Designing a nanobody against a DinB family protein

An aspartate stands out on one helix of the target, a DinB family protein from Actinomycetes. Its charged side chain, a ready acceptor of hydrogen bonds, lies among valine, leucine and threonine side chains that offer nonpolar surface. The binder is a nanobody of 114 residues. Nothing here has been tested in a laboratory: all structures and effects on binding are computed.

Target sequence: MLARDDVAVRPAPAVWSPLEYACHVRDVFVVFADRATLMLTEDGPRFADWDQDAAAIAGRYWEQDPHRVAEELAEQGSHLSAVFAAVPPQSWARTGLRSNGSSFTVDSLGRYLLHDVVHHVADVSG

Starting nanobody sequence: DVQLQESGGGLVQAGGSLRLSCAASGSISRLYPVGWWRQAPGKEREFVARILLSGEKSLADSVKGRFTISIDSAENTLALQMNRLKPEDTAVYYCFAWRSGPYWGQGTQVTVSS

Folding the sequences together gives this model.
């Protein structure tokens, strides 16, 4: 039987807890905000790969305060939304490159983010 | 809007050190990327260093190992520590921040004498 503190409890060893997922989504918002703003401020920036499992370990997600994580998640989501809302019409086609050579535009980055967030919501709901 | 105020520039001998500071009128946690650019006489403004929202730092190759960029969240300031300064570092240094558009400080002169 799980206690009221089960937000930090994994449902299975290979499945993130609700707290870990919230930390992950918060940090996805940060990574995408950085990528979008670099494409708006630099010509053709190249992005390092982001290792979500390493980030979770380095950030000690399982130890974070759920109240603070909830606040940060909302703040970072609002910030990312504001970044895309402020993109000038002529800037949606600005590009950036991943380390493997594949490219994004500001537009395709936004669409990729939406797809990734939908998958995480489905996992939590499932 | 965001106002950026640089300080710490001046005249220094080659090999010396300077620390630049940039105070932001709003919370610096909402201004990313933040960084430093410089412009020498007769040259275009060039990138020196930046910090991303994630905390990732990047510095120009010409200053790597000599310059360090940092944020003091408690003081709401961006800093550039410049060590082992060379005459070619002589320039006006500009604080830069982004939020829905670019924000620039007025610049602070750094002069490195041989």
């Amino acid at each position: 039987m799980l206690a009221r503190d089960d937000v930090a409890v994994r449902p299975a060893p290979a499945v993130w807890s609700p707290l870990e997922y919230a930390c992950h989504v918060r940090d996805v918002f940060v990574v995408f905000a950085d990528r979008a703003t670099l494409m708006l401020t630099e010509d053709g920036p190249r992005f390092a790969d982001w290792d979500q499992d390493a980030a979770a370990i380095a950030g000690r997600y399982w130890e974070q305060d759920p109240h603070r994580v909830a606040e940060e998640l909302a703040e970072q989501g609002s910030h990312l939304s504001a970044v895309f809302a402020a993109v000038p019409p002529q800037s949606w086609a600005r590009t950036g490159l991943r380390s493997n050579g594949s490219s994004f535009t500001v537009d395709s980055l936004g669409r990729y983010l939406l797809h990734d967030v939908v998958h995480h919501v489905a996992d939590v709901s499932g | 809007d965001v106002q950026l105020q640089e300080s710490g520039g001046g005249l220094v001998q080659a090999g010396g050190s300077l620390r630049l500071s940039c105070a932001a009128s709003g919370s610096i946690s909402r201004l990313y990327p933040v960084g430093w650019w410089r412009q020498a006489p007769g040259k275009e403004r060039e990138f020196v260093a930046r910090i991303l929202l994630s905390g990732e730092k990047s510095l120009a190759d010409s200053v790597k190992g000599r310059f360090t960029i940092s944020i003091d969240s408690a003081e709401n300031t961006l800093a550039l520590q410049m060590n082992r300064l060379k005459p070619e570092d002589t320039a006006v240094y500009y604080c830069f921040a982004w939020r829905s558009g670019p924000y620039w400080g007025q610049g602070t002169q750094v002069t490195v004498s041989s």

Residues are numbered sequentially along each chain, without an antibody numbering scheme. At the start, most contacts come from CDR2, the second of the nanobody's three binding loops. Its Leu53 and Ser54 make backbone hydrogen bonds to that aspartate, target Asp34, and Ser54 also bonds to it through its side chain. Binder Leu52 rests against target Asp34 and Leu38, and Leu53 against target Val30. Binder Arg50 lies along target Leu38 and forms a salt bridge with Glu42. From CDR3, Trp98 covers target Thr37, Leu40 and Thr41.

Each mutant is made from, and compared with, the current lead, meaning the best design so far. All changes are in the binder.

Mutant 1. Does p.Pro33His/p.Phe96Tyr strengthen how the binder holds onto the target? Result: No, predicted binding gets far weaker. In the starting design, Pro33 of CDR1 grazes target Thr37 and Thr41, while Phe96 of CDR3 just reaches Thr41. Both replacements add bulk and a polar group, and the mutant cannot be placed on the target with confidence. Space near the threonines may be tight, but the two changes cannot be judged separately. The starting design remains the current lead.

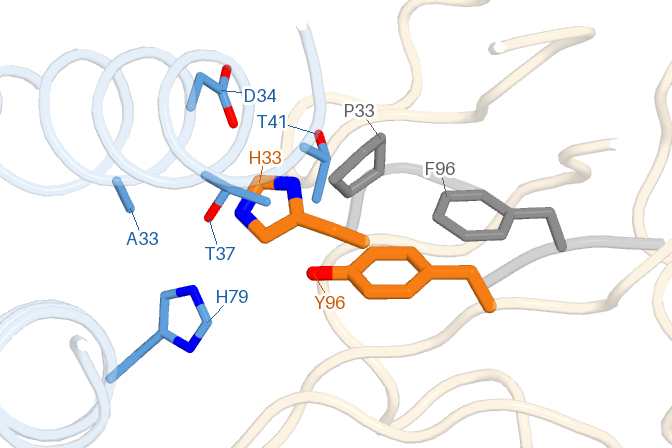
The p.Pro33His/p.Phe96Tyr changes near target Ala33, Asp34, Thr37, Thr41 and His79, with old side chains in gray, new ones in orange and target residues in blue. Each close-up shows one of several predicted models, with close polar atoms joined by dashes; the text goes by what most predictions agree on, which may be fewer bonds.

Mutant 2. Does p.Leu52Phe reduce binding to the target? Result: Yes, it is predicted to reduce it greatly. Leu52 in CDR2 fits against target Asp34 and Leu38, whereas phenylalanine yields no reliable arrangement of the complex. Both residues are hydrophobic, so shape is the likely problem: a broad, rigid ring may not fit where a branched side chain does. Leucine stays.

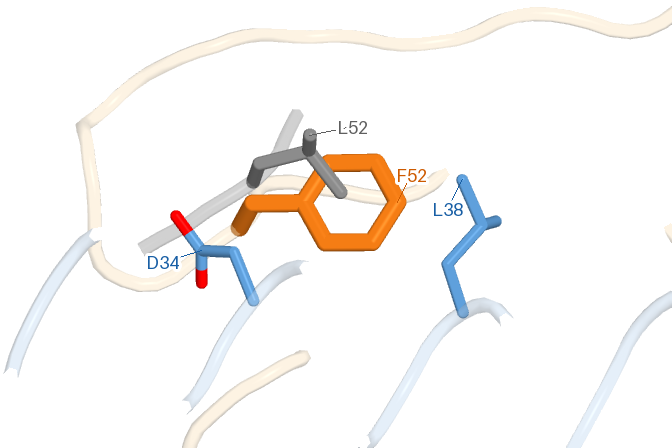
The p.Leu52Phe change beside target Asp34 and Leu38.

Mutant 3. Does p.Pro102Gln compromise recognition of the target? Result: No, predicted recognition improves. Pro102 in CDR3 has no lasting contact with the target, while glutamine brushes target Leu40 and Thr41. Binder Trp98 also gains packing against target Val83. Since the glutamine's own contacts are light, part of the benefit may come from releasing proline's constraint on the backbone and letting the loop settle. This mutant becomes the current lead.

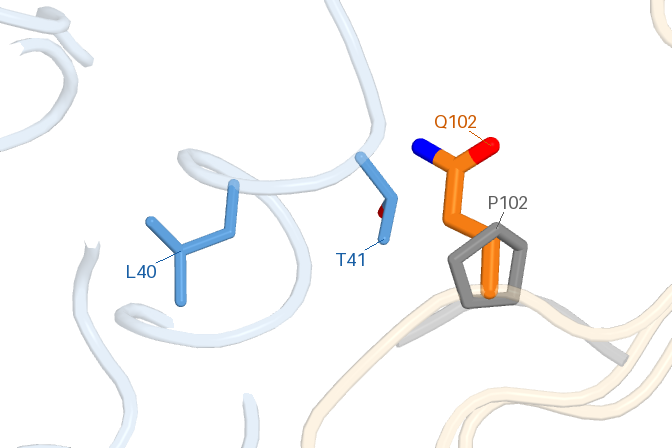
The p.Pro102Gln change with target Leu40 and Thr41.

Mutant 4. Does p.Leu52Met tighten the binder's hold on the target? Result: No, computed binding gets weaker. Methionine lies against the same target residues as leucine, Asp34 and Leu38, so the contacts alone do not explain the loss. Its unbranched, more flexible chain may fill the space less snugly or cost more to hold still. The change is dropped.

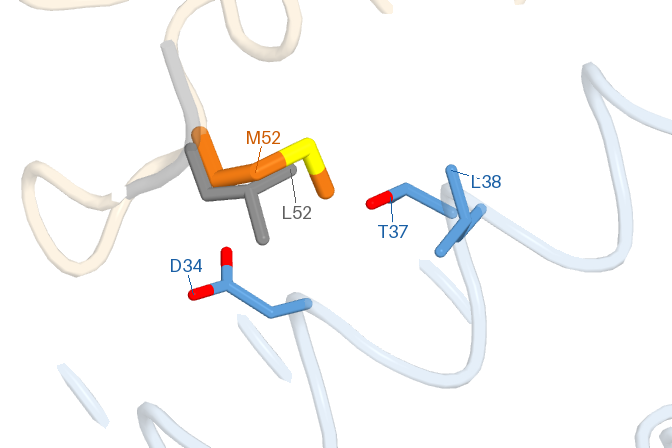
The p.Leu52Met change among target Asp34, Thr37 and Leu38.

Mutant 5. Does p.Trp98Tyr reduce binding to the target? Result: No, it increases predicted binding. Tyrosine keeps this CDR3 position against target Thr37, Leu40 and Thr41 but gives up Val83. Meanwhile, binder Pro33 now presses on target Thr37. A single aromatic ring seems sufficient to cover the leucine and the threonines, and its smaller size may let CDR1 approach more closely. Tyr98 joins Gln102 in the current lead.

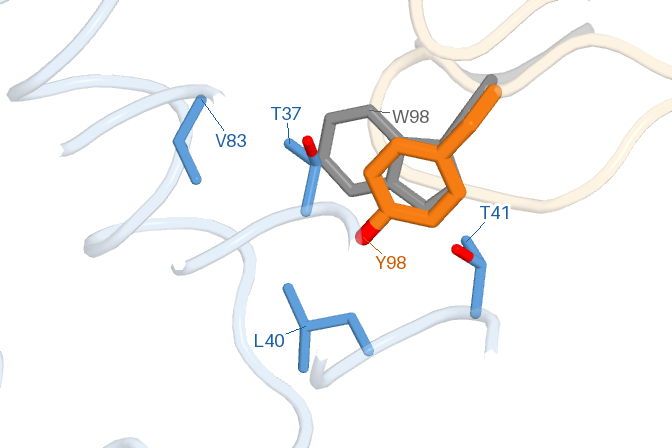
The p.Trp98Tyr change with target Thr37, Leu40, Thr41 and Val83.

Mutant 6. Does p.Pro33Lys compromise recognition of the target? Result: Yes, modelled recognition is severely compromised. Proline sits against target Thr37, but lysine loses that contact and only skims Asp34, and the binder adopts a different pose. A positive charge near an aspartate can look attractive, yet no salt bridge appears. The position probably suits a compact, nonpolar residue better, and Pro33 is retained.

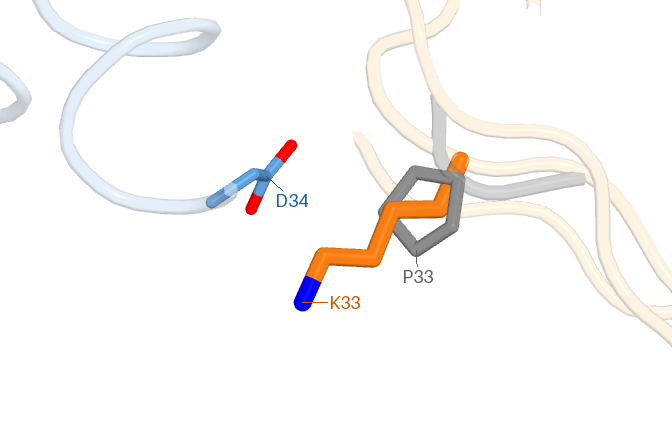
The p.Pro33Lys change near target Asp34, with the two binders superimposed.

Mutant 7. Does p.Leu52Tyr strengthen the binder's grip on the target? Result: No, binding is expected to be far weaker. Leucine's fit against target Asp34 and Leu38 gives way to a complex too uncertain to interpret. Tyrosine's hydroxyl could in principle bond to an acidic side chain, but it fares as poorly as phenylalanine, which reinforces the inference that a ring is the wrong shape here. The current lead is unchanged.

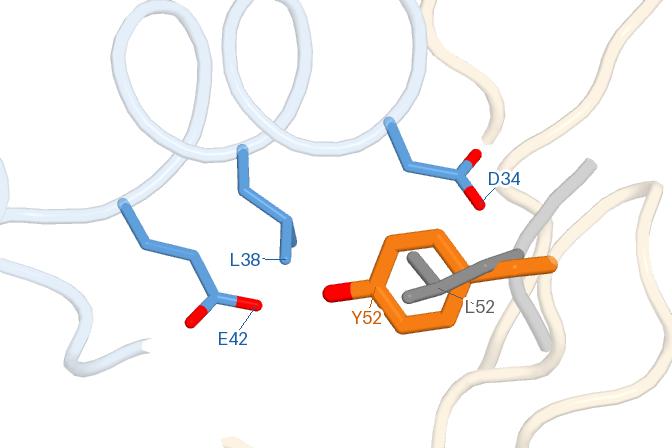
The p.Leu52Tyr change, overlaid on the current lead's pose, with target Asp34, Leu38 and Glu42.

Mutant 8. Does p.Phe96Ile lessen binding to the target? Result: Yes, predicted binding falls sharply. In the current lead, Phe96 leans on target Thr41, while isoleucine makes no consistent contact. The pose shifts, and binder Arg50 loses its packing against target Glu42. Binder Arg99 gains a hydrogen bond and packing with target His79, but these evidently do not compensate. The ring's longer reach may help set the binder's orientation, and Phe96 stays.

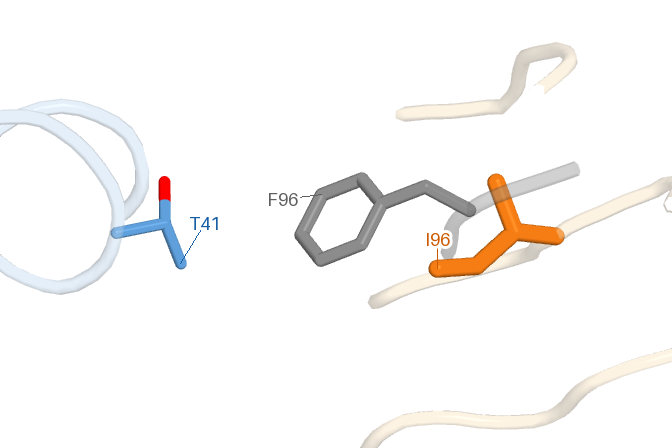
The p.Phe96Ile change beside target Thr41.

Mutant 9. Does p.Tyr32His impair recognition of the target? Result: No, predicted recognition is about the same. Tyr32 in CDR1 lightly touches target Thr37. Histidine does likewise and also grazes target His79, while binder Pro33 loses its packing on Thr37. These small differences may offset one another. With no clear gain, the current lead keeps tyrosine.

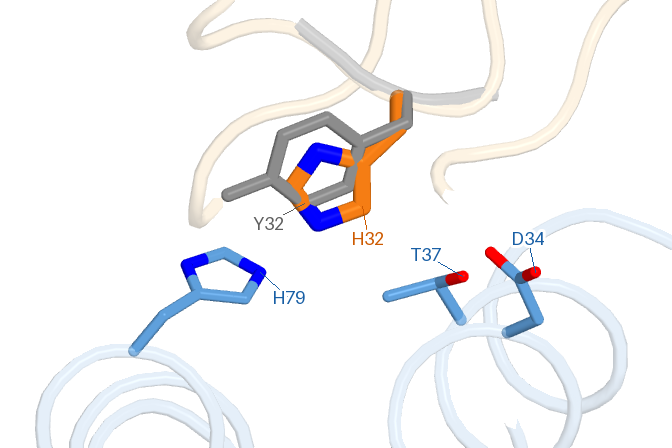
The p.Tyr32His change with target Asp34, Thr37 and His79.

Mutant 10. Does p.Arg50Val/p.Tyr98Thr strengthen how the binder holds onto the target? Result: No, computed binding gets much weaker. Arg50 lies against target Leu38 and Glu42 and pairs with the glutamate's charge, while Tyr98 covers target Thr37, Leu40 and Thr41. Valine cannot form a salt bridge, and threonine offers much less surface than a ring. No dependable pose emerges. Either change or both could be responsible, and neither is kept.

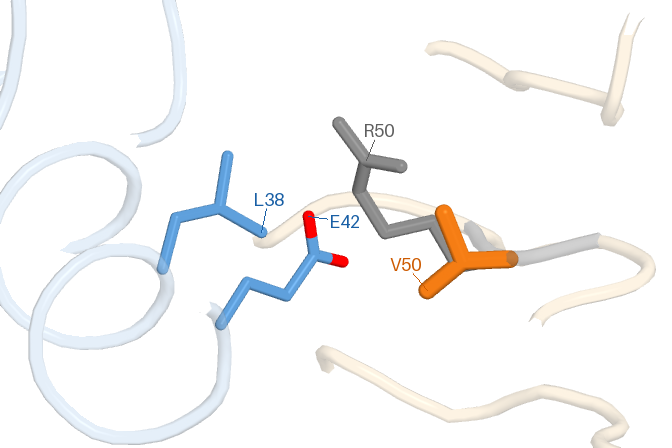
The p.Arg50Val change, overlaid on the current lead's pose, with target Leu38 and Glu42.

Mutant 11. Does p.Tyr32Trp reduce binding to the target? Result: Yes, it reduces predicted binding. Despite its size, tryptophan makes only the same glancing contact with target Thr37 as tyrosine, and the neighbouring binder residue Pro33 no longer rests on that threonine. The double ring may disturb how CDR1 sits without adding useful contact in return. The change is discarded.

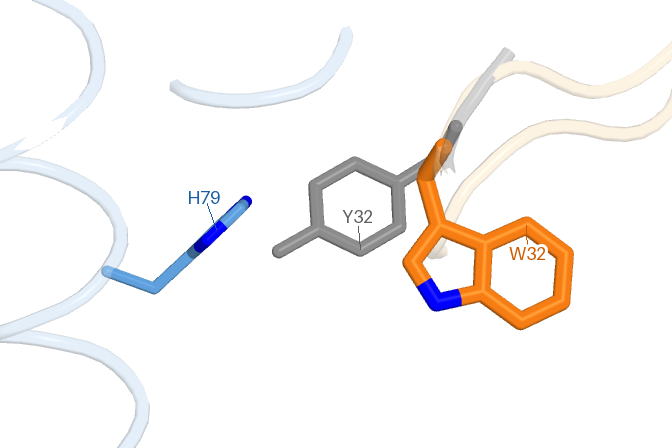
The p.Tyr32Trp change near target His79.

Mutant 12. Does p.Pro33Asn/p.Leu53Trp compromise recognition of the target? Result: Yes, recognition is predicted to suffer badly. Asn33 trades proline's packing on target Thr37 for a hydrogen bond to Asp34. Trp53 keeps contact with target Val30 and reaches Asp27, but loses the backbone hydrogen bond to Asp34. The binder shifts, and packing is lost between its Arg50 and target Glu42, and between its Tyr98 and target Thr37. The new contacts appear to come at the expense of the wider fit, though neither change can be blamed alone. Both are dropped.

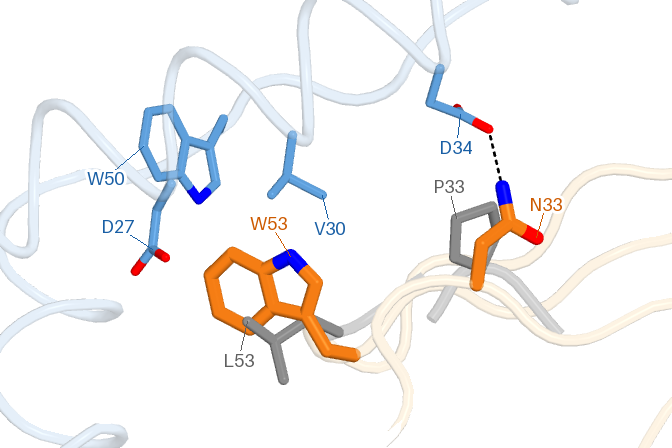
The p.Pro33Asn/p.Leu53Trp changes with target Asp27, Val30, Asp34 and Trp50, with the two binders superimposed.

Mutant 13. Does p.Tyr32Leu give the binder a firmer hold? Result: No, modelled binding gets weaker. Leucine loses even tyrosine's light touch on target Thr37. Farther away, binder Arg50 stops packing against target Glu42, as does binder Phe96 against target Thr41. Taken with histidine and tryptophan, this suggests that a single flat ring at position 32 helps seat the binder. Tyr32 remains.

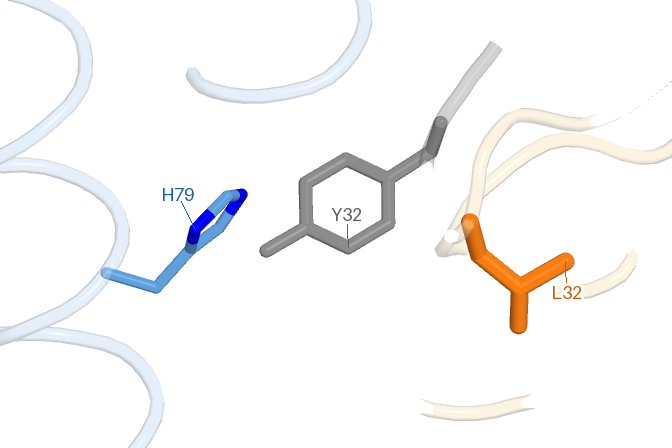
The p.Tyr32Leu change near target His79.

Mutant 14. Does p.Arg50Tyr/p.Leu52Met reduce binding to the target? Result: Yes, predicted binding drops steeply. In the current lead, these CDR2 positions together cover target Asp34, Leu38 and Glu42, but the mutant finds no trustworthy placement. Methionine alone brings a smaller loss in mutant 4, so replacing Arg50 probably adds to the damage, plausibly by removing its salt bridge with Glu42. The current lead stands.

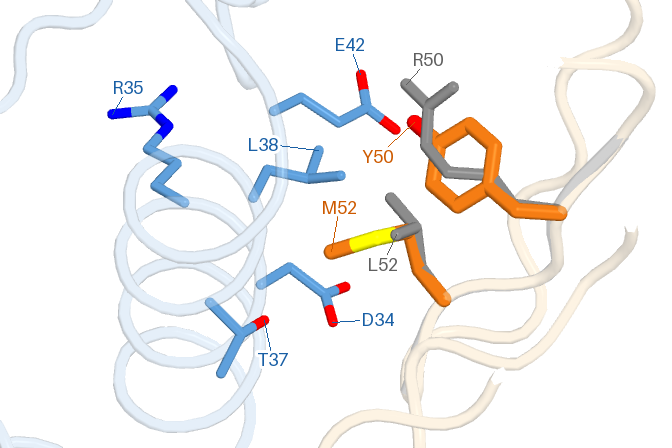
The p.Arg50Tyr/p.Leu52Met changes, overlaid on the current lead's pose, with target Asp34, Arg35, Thr37, Leu38 and Glu42.

Mutant 15. Does p.Arg30Ser/p.Leu53Tyr compromise recognition of the target? Result: No, computed recognition improves. Position 30 in CDR1 makes no persistent target contact as either arginine or serine. Tyr53 preserves leucine's contact with target Val30 and its backbone hydrogen bond to Asp34. It also extends onto target Gln76 and His79 and hydrogen-bonds to Gln76, as suits a ring tipped with a hydroxyl. One possible cost is that binder Glu56 now sits near target Asp34, bringing negative charges together. The contacts point toward Tyr53, but no mutant separates its effect from that of Ser30. Both enter the current lead.

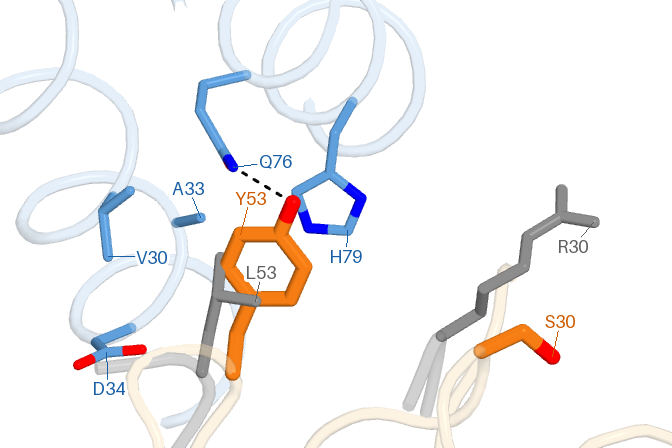
The p.Arg30Ser/p.Leu53Tyr changes with target Val30, Ala33, Asp34, Gln76 and His79.

Mutant 16. Does p.Lys57Ile strengthen how the binder holds onto the target? Result: No, predicted binding stays roughly where it was. Although position 57 belongs to CDR2, neither lysine nor isoleucine keeps in touch with the target, which probably explains why exchanging a charge for a hydrophobic group matters so little. The change is not carried forward.

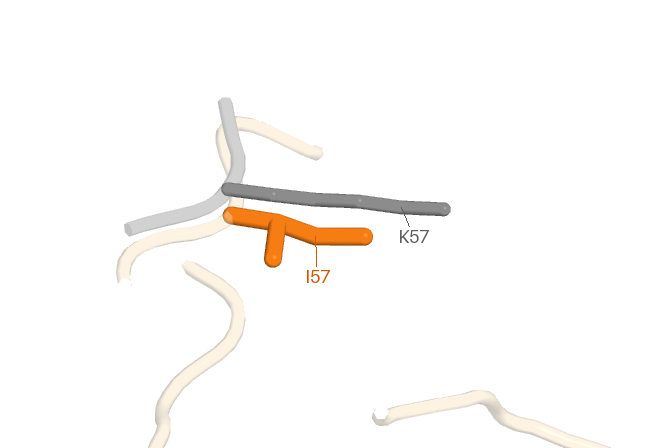
The p.Lys57Ile change, with no target residue near enough to be drawn.

The best design overall is mutant 15, which carries p.Arg30Ser/p.Leu53Tyr/p.Trp98Tyr/p.Pro102Gln relative to the start. It is predicted to bind far better than the starting design, and its interface is modelled with confidence.

Final nanobody sequence: DVQLQESGGGLVQAGGSLRLSCAASGSISSLYPVGWWRQAPGKEREFVARILYSGEKSLADSVKGRFTISIDSAENTLALQMNRLKPEDTAVYYCFAYRSGQYWGQGTQVTVSS

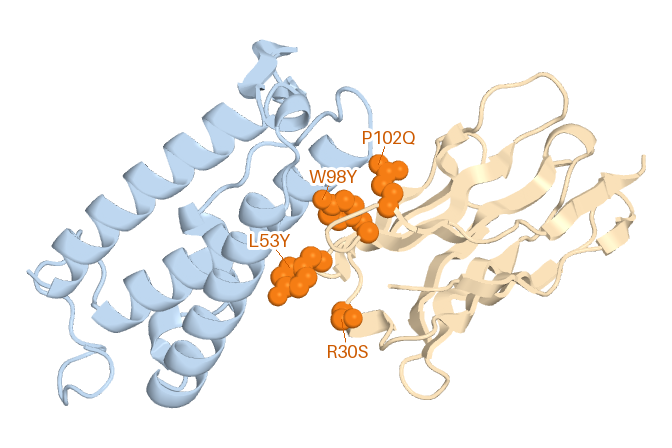
The whole final complex, with the target in pale blue, the binder in pale orange and the side chains that differ from the start as orange spheres.

What, then, does this target want from a binder? The predictions favor a CDR2 that fits closely from target Val30 to Glu42. Binder position 50 is best served by arginine, long and positive, pairing with target Glu42, which framework Trp37 also touches in the final design. Position 52 prefers branched leucine against target Asp34 and Leu38, while positions 53 and 54 supply hydrogen bonds to Asp34. Tyrosine at 53, seen only alongside Ser30, extends the interface to target Gln76 and His79.

Around target Thr37, Leu40 and Thr41, the predictions favor rings of modest size on the binder: tyrosine at 98, phenylalanine at 96 and compact proline at 33, with glutamine preferred to proline at 102. Position 32 accepts tyrosine or histidine, and in the final design its tyrosine rests against target Thr37 and His79.

The predictions argue against aromatic rings or methionine at 52, lysine at 33, isoleucine at 96, and tryptophan or leucine at 32. Replacing Arg50 also looks risky, although that evidence comes only from paired changes. New hydrogen bonds are favored when they add to the existing fit, and disfavored when they come with a shifted pose and the loss of established packing.